Side-chain edits to a minibinder for an N-acetyltransferase domain-containing protein

The starting design is a helical minibinder of 94 residues that lays its first helix across a loop-rich surface of an N-acetyltransferase domain-containing protein, with support from its third and fourth helices. All structures and effects on binding described here come from computation, not experiment.

Target sequence, which may be one domain of the protein: MLDLILTIQRDEYGIAITAQDQPDLSDIPAFYQNGTGDFWVAQADGGLVGTIALRDIGSGQAALRKMFVAASHRGRTAGVAQALLDRLKAEARDRGVRQLWLGTTDRFLAAHRFYEKNGFGLVAAENLPAHFLRMAVDSRFYGLALG

Starting design: QDAFERAMRLMLFADNWQYQKPALAVRAYRKAIRLFRRVMRSPDFSAARKRKAREFRDASRMVMRETQELERRRGGGRSNASAEAYLRRLERAD

This is the structural model for those sequences.
Amino acid sequence: MLDLILTIQRDEYGIAITAQDQPDLSDIPAFYQNGTGDFWVAQADGGLVGTIALRDIGSGQAALRKMFVAASHRGRTAGVAQALLDRLKAEARDRGVRQLWLGTTDRFLAAHRFYEKNGFGLVAAENLPAHFLRMAVDSRFYGLALG
Amino acid sequence: QDAFERAMRLMLFADNWQYQKPALAVRAYRKAIRLFRRVMRSPDFSAARKRKAREFRDASRMVMRETQELERRRGGGRSNASAEAYLRRLERAD
């Protein structure tokens, strides 16, 4: 799992990021698998091809984090990103989450279209809820109401 | 490892620790801001890299203020000697 994520981050960000820079990935149960939160993986061809995480931030709200899909399984025919998001949304709704928030970088334009196609609306940073602490690396933010 | 990469690592450390250890995150943001400023002033970096450094310096300042507010509301967090030791290494790195 770390190899998948680190490879994508290094290839796409162009920096030597390490596991020590990401304590959440070193203790998934403590960071994600509490409250309404959880962490999911996608497997195909006998290997790990994707991840997605839900972090409970209280008050029926949650953050979508750690969405990674192997380059070999991206695009319209593979459907890995869609399957991960659909699973996260279904589980979040069942756990009582009413609102999702996320931040992303402007380098990943396909991600922007993906979230928008799935009903996420663009949110100005100043309109994010106080308990959604944005990351300085993120430049674009989205919200989705779960019915 | 150049100043831009060092700044990015400090900013990402801070981003990932802001909830658990806001005081450590604030310290990391401050160092990242200083390094981004160094990149912006250096003739060794491209115009594109300098624009990115300015963007991240500005974002780090804003998120640092938000993190400082969290720190004030919560008081000090639990001690984490491993996180503090790693941050000291990042602060001294090159």

On helix 1, binder M8, M11 and L12 cover a nonpolar patch formed by target I15, I17, A136 and V137. Binder D15, Q18 and Y19 hydrogen-bond to the backbone of the target loop running from H131 to V137, while binder R9, N16 and, from helix 4, Y86 converge on target D21. Helix 3 leans on target L133, R134, A136 and V137. This design is the current lead at the outset, and edits are carried forward only when a variant improves on the lead.

The variant L12I+D15E+Q20E+E66I underperforms the starting design in silico by a wide margin. It yields no reliable pose, so its contacts cannot be read. A longer side chain at binder position 15 may spoil the hydrogen bonds to the backbone of target A136 and V137, but all four edits alter interface residues and none can be singled out.

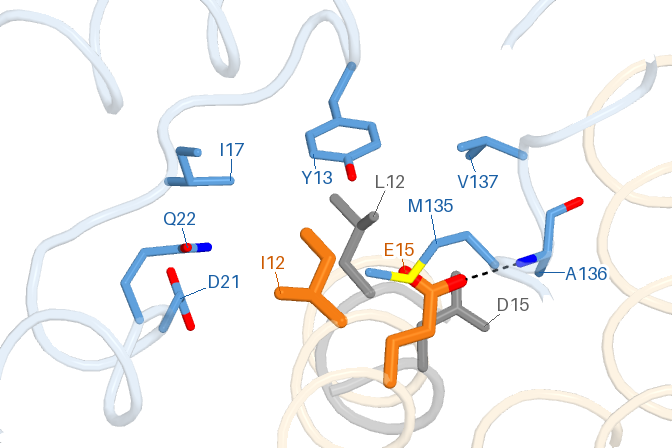
Binder edits D15E and L12I near target I17, A136 and V137, with old side chains in gray, new ones in orange and target residues in blue. Each close-up shows one of several predicted models, with close polar atoms joined by dashes; the discussion ignores those that don't recur across predictions.

E66A outperforms the starting design in silico and becomes the current lead. The glutamate on helix 3 formed a salt bridge with target R134, whereas alanine only grazes target L133. The contacts do not explain the gain, though the ion pair may have been worth less than the cost of confining a long, charged side chain.

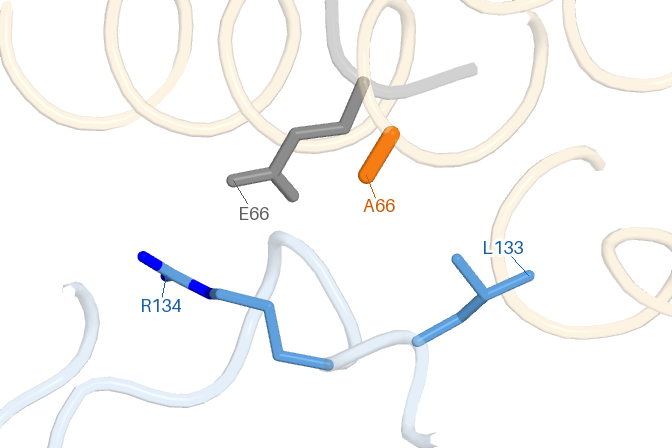
Binder edit E66A beside target L133 and R134.

F13K performs about as well as the current lead and is not kept. The phenylalanine on helix 1 hardly reached the target, while lysine hydrogen-bonds to the backbone of target Q20 and rests against P23. Binder Y86, however, loses its hold on target T18, Q20 and D21, so gains and losses may cancel.

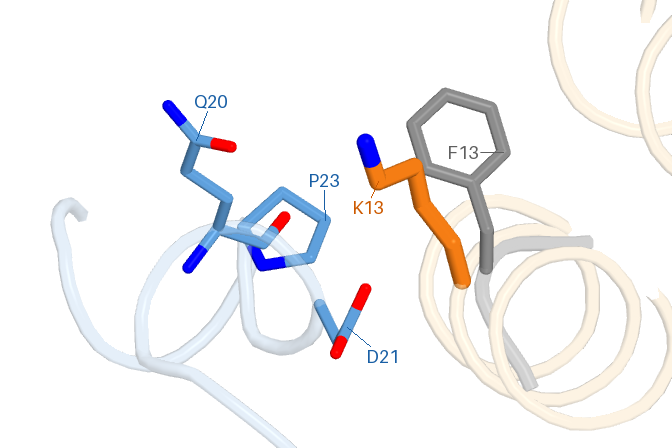
Binder edit F13K with target Q20, D21 and P23.

With R9H+Q18H, the design outperforms the current lead in silico, and both edits join E66A. At binder position 9, a salt bridge to target D21 becomes a hydrogen bond, and the ring lies against target I15. At position 18, histidine stays against target L133 but trades a bond to the R134 backbone for one to R65. Histidine offers a flat surface along with hydrogen bonding, which may suit these partly polar sites, although either edit could account for the gain.

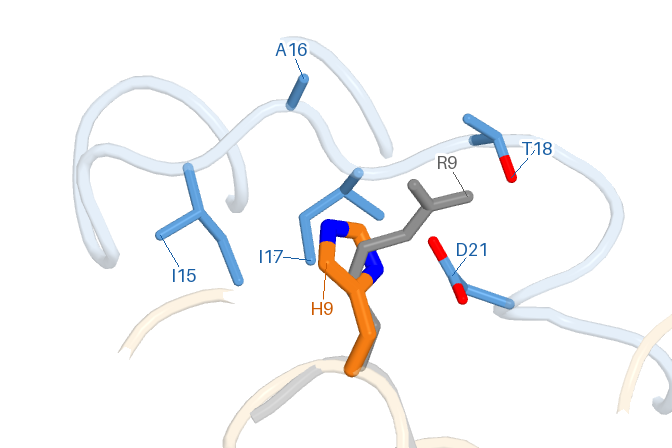
Binder edit R9H with target I15, A16, I17, T18 and D21.

Q20F underperforms the current lead in silico. Both side chains lie against target F31, but phenylalanine cannot make glutamine's hydrogen bond to the backbone of target A30. Binder N16 also loses its bond to target K66, and binder W17 its contact with F31. The ring apparently does not make up for these losses.

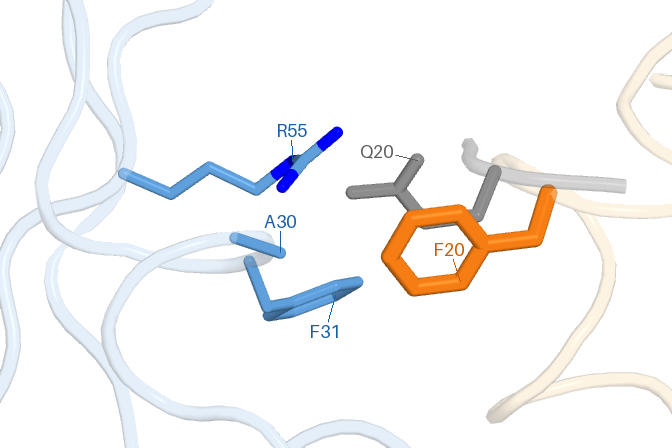
Binder edit Q20F near target A30, F31 and R55.

Y19R gives a variant that underperforms in silico. The tyrosine sits against target R55, I57 and L133 and bonds to the backbone of H131 and L133. Arginine gives up the I57 contact and the L133 bond, and brings a positive charge close to target R55. Poorer fit and repulsion are both plausible causes.

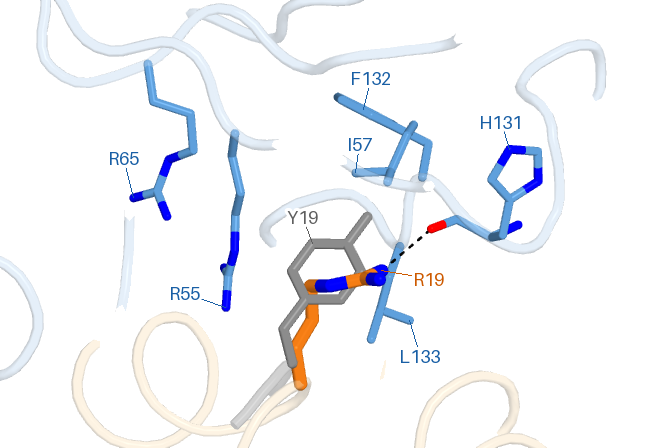
Binder edit Y19R among target R55, I57, H131 and L133.

A66D comes out level with the current lead, so alanine stays. Aspartate only brushes target A130 and L133 and does not restore the salt bridge to R134. This suggests that negative charge alone was not the drawback of the original glutamate.

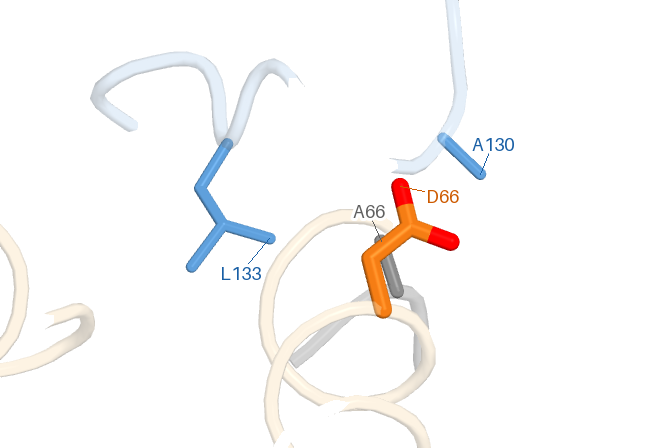
Binder edit A66D near target A130 and L133.

D15G underperforms severely in silico, and the binder can no longer be placed with confidence. The aspartate nestles against target M135 and A136 and bonds to the backbone of A136 and V137. A carboxylate is well suited to accepting hydrogen bonds from a loop's backbone amides, so glycine probably removes an anchor and may also loosen helix 1.

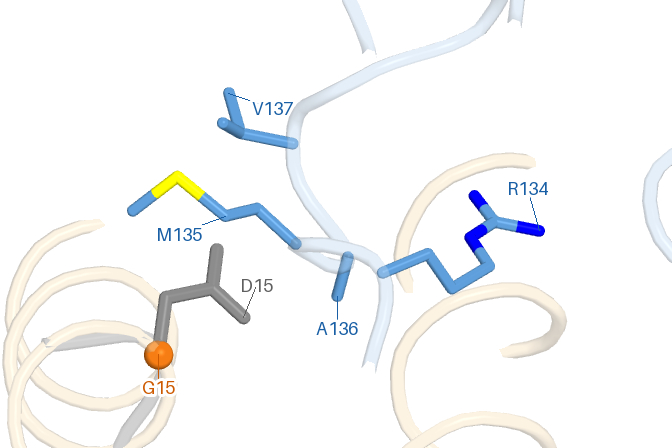
Binder edit D15G, laid onto the earlier design's pose, with target R134 through V137.

The pair Q20F+F45A underperforms the current lead in silico. Binder position 20 again keeps its contact with target F31 and loses the bond to A30. Binder position 45 lies in a loop with no consistent target contact before or after, and trimming it does not rescue Q20F.

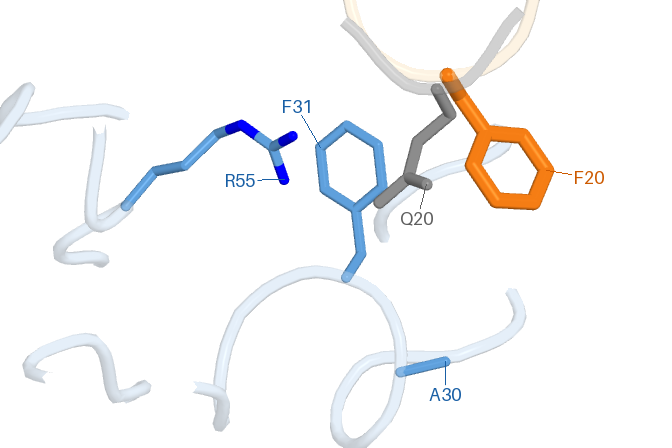
Binder edit Q20F, from Q20F+F45A, with target A30, F31 and R55.

H9R+Q20Y underperforms in silico. Arginine regains the salt bridge with target D21 and bonds to the A16 backbone, while tyrosine bonds to target R55 and the F31 backbone in place of A30. Elsewhere, the bonds from binder N16 to target K66 and from binder Y86 to target T18 disappear. New polar contacts thus need not improve a design, though neither edit is isolated here.

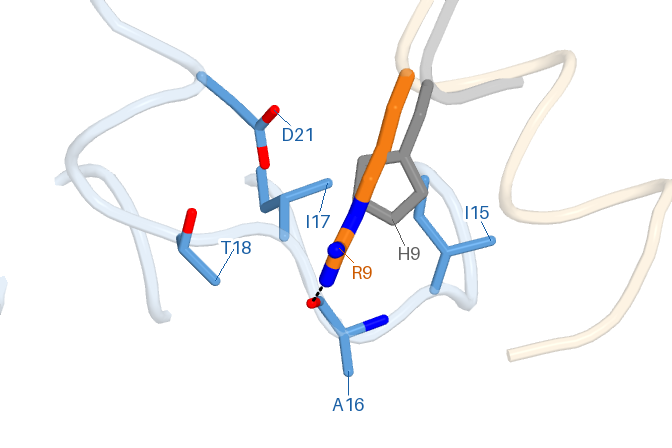
Binder edit H9R beside target I15, A16 and D21.

Combining H18Q+A59G+R74L+Y86R produces a variant that underperforms in silico. Binder Q18 keeps the bond to target R65, and position 74 has no steady contact either way. Glycine at 59 loses most of alanine's packing against target A136, and arginine at 86 replaces tyrosine's bonds to target T18 and D21 with a bond to Q20 and a salt bridge to D21. Either change could contribute, as could undoing H18.

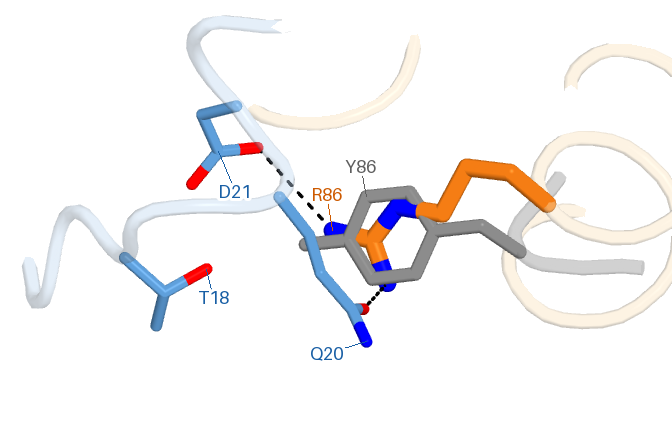
Binder edit Y86R with target T18, Q20 and D21.

L12I+D15L+Y19A+Y86K falls far below the current lead in silico, with no dependable pose. The edits remove the groups through which binder D15, Y19 and Y86 hydrogen-bond to the target. Losing the aspartate might be enough, given D15G, but the effects cannot be separated.

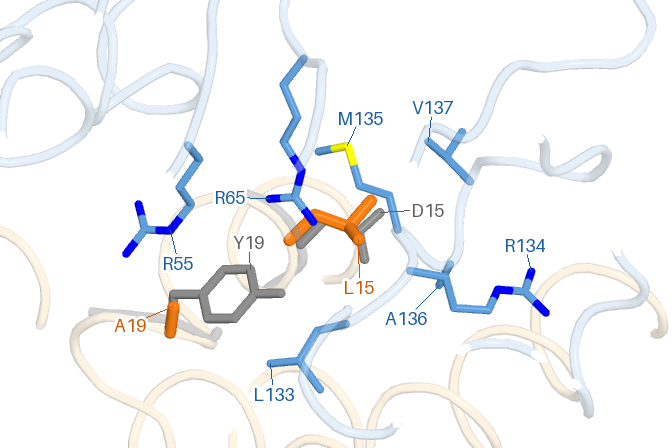
Binder edits D15L and Y19A, laid onto the earlier design's pose, with target R55, R65 and L133 through V137.

D15A+F56K underperforms heavily in silico, and its placement is uncertain. Alanine favors helices, so the result hints that binder position 15 needs more than helix stability. That reading is tentative, because F56K also puts a charge where helix 3 covered the nonpolar target V137.

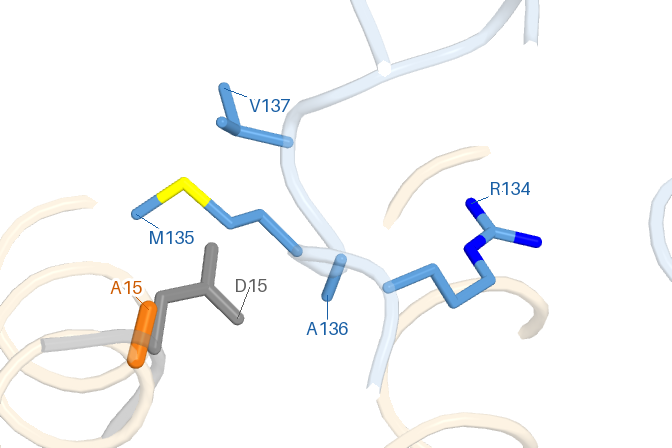
Binder edit D15A, laid onto the earlier design's pose, near target M135, A136 and V137.

For N16D+H18F, the computed result is far worse than the current lead, and no trustworthy pose emerges. Binder N16 bonded to target K66 and the D21 backbone, and binder H18 to target R65. Aspartate loses the amide's hydrogen-bond donor and may be repelled by target D21, while phenylalanine cannot reproduce histidine's bond. Either or both could be responsible.

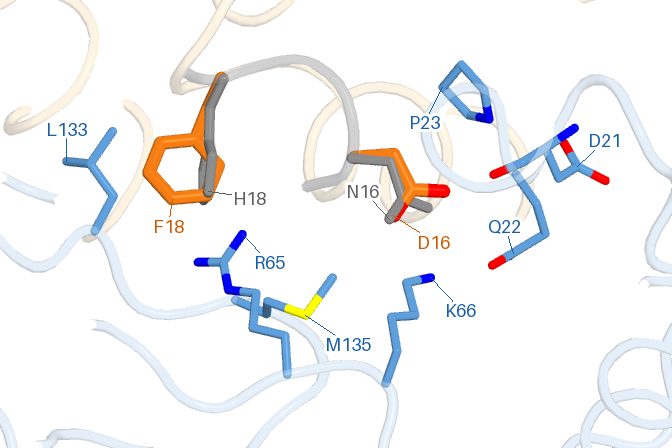
Binder edits N16D and H18F, laid onto the earlier design's pose, with target D21, R65, K66 and L133.

W17Y+Q20F+K21S+A47P outperforms the current lead in silico, and all four edits are kept. Binder Y17 covers target P23 and F31 as tryptophan did, and binder F20 meets F31 without the bond to A30. Binder positions 21, in a loop, and 47, in helix 3, make no lasting target contact. Packing shifts along helix 1: binder H9, L12 and F13 gain contact with target D21, I17 and P23 respectively, while binder E5 and H9 leave target I15 and binder N16 leaves P23. Since Q20F alone underperforms, its companions presumably offset or accommodate it, but the contacts do not show which.

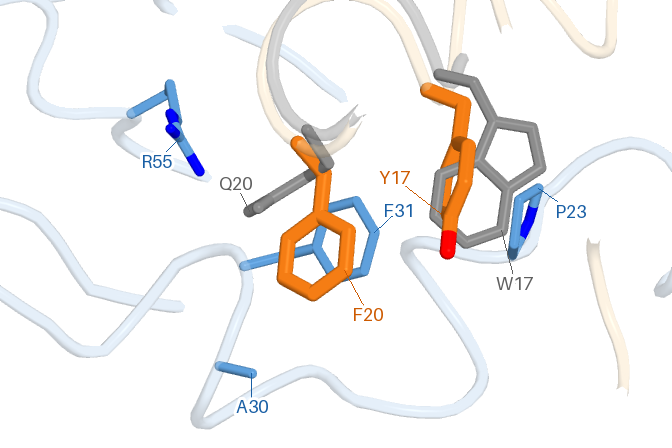
Binder edits Q20F and W17Y with target P23, A30, F31 and R55.

This last variant is the best overall. It carries R9H+W17Y+Q18H+Q20F+K21S+A47P+E66A, far outperforms the starting design in silico and has a confidently predicted interface.

Final design: QDAFERAMHLMLFADNYHYFSPALAVRAYRKAIRLFRRVMRSPDFSPARKRKAREFRDASRMVMRATQELERRRGGGRSNASAEAYLRRLERAD

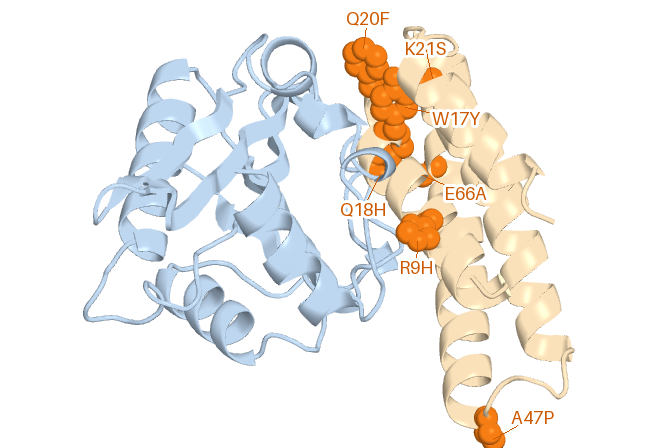
The whole final complex, with the target in pale blue, the binder in pale orange and side chains that differ from the start as orange spheres.

Against this target, the predictions favor a helix that hydrogen-bonds to exposed loop backbone and surrounds those bonds with nonpolar packing. The clearest preference is for aspartate at binder position 15, facing target A136 and V137, since every variant that replaces it does far worse. Tyrosine at 19 suits the site formed by target R55, I57 and L133, where a positive side chain fares worse. With evidence only from combined edits, the predictions also favor histidines at 9 and 18 for target D21 and R65, a neutral amide at 16, tyrosine at 86 for target T18 and D21, and an aromatic ring at 17 over target P23 and F31. The best design keeps nonpolar residues at binder positions 8, 11, 12, 56, 59 and 63.

Position 66 does well with a short side chain and needs no salt bridge to target R134. At binder position 20, glutamine beats phenylalanine as a single swap, so a ring there should be judged together with its neighbors. The predictions argue against disturbing binder D15, against a positive charge at position 19 and, less certainly, against adding charge at 16 or 56.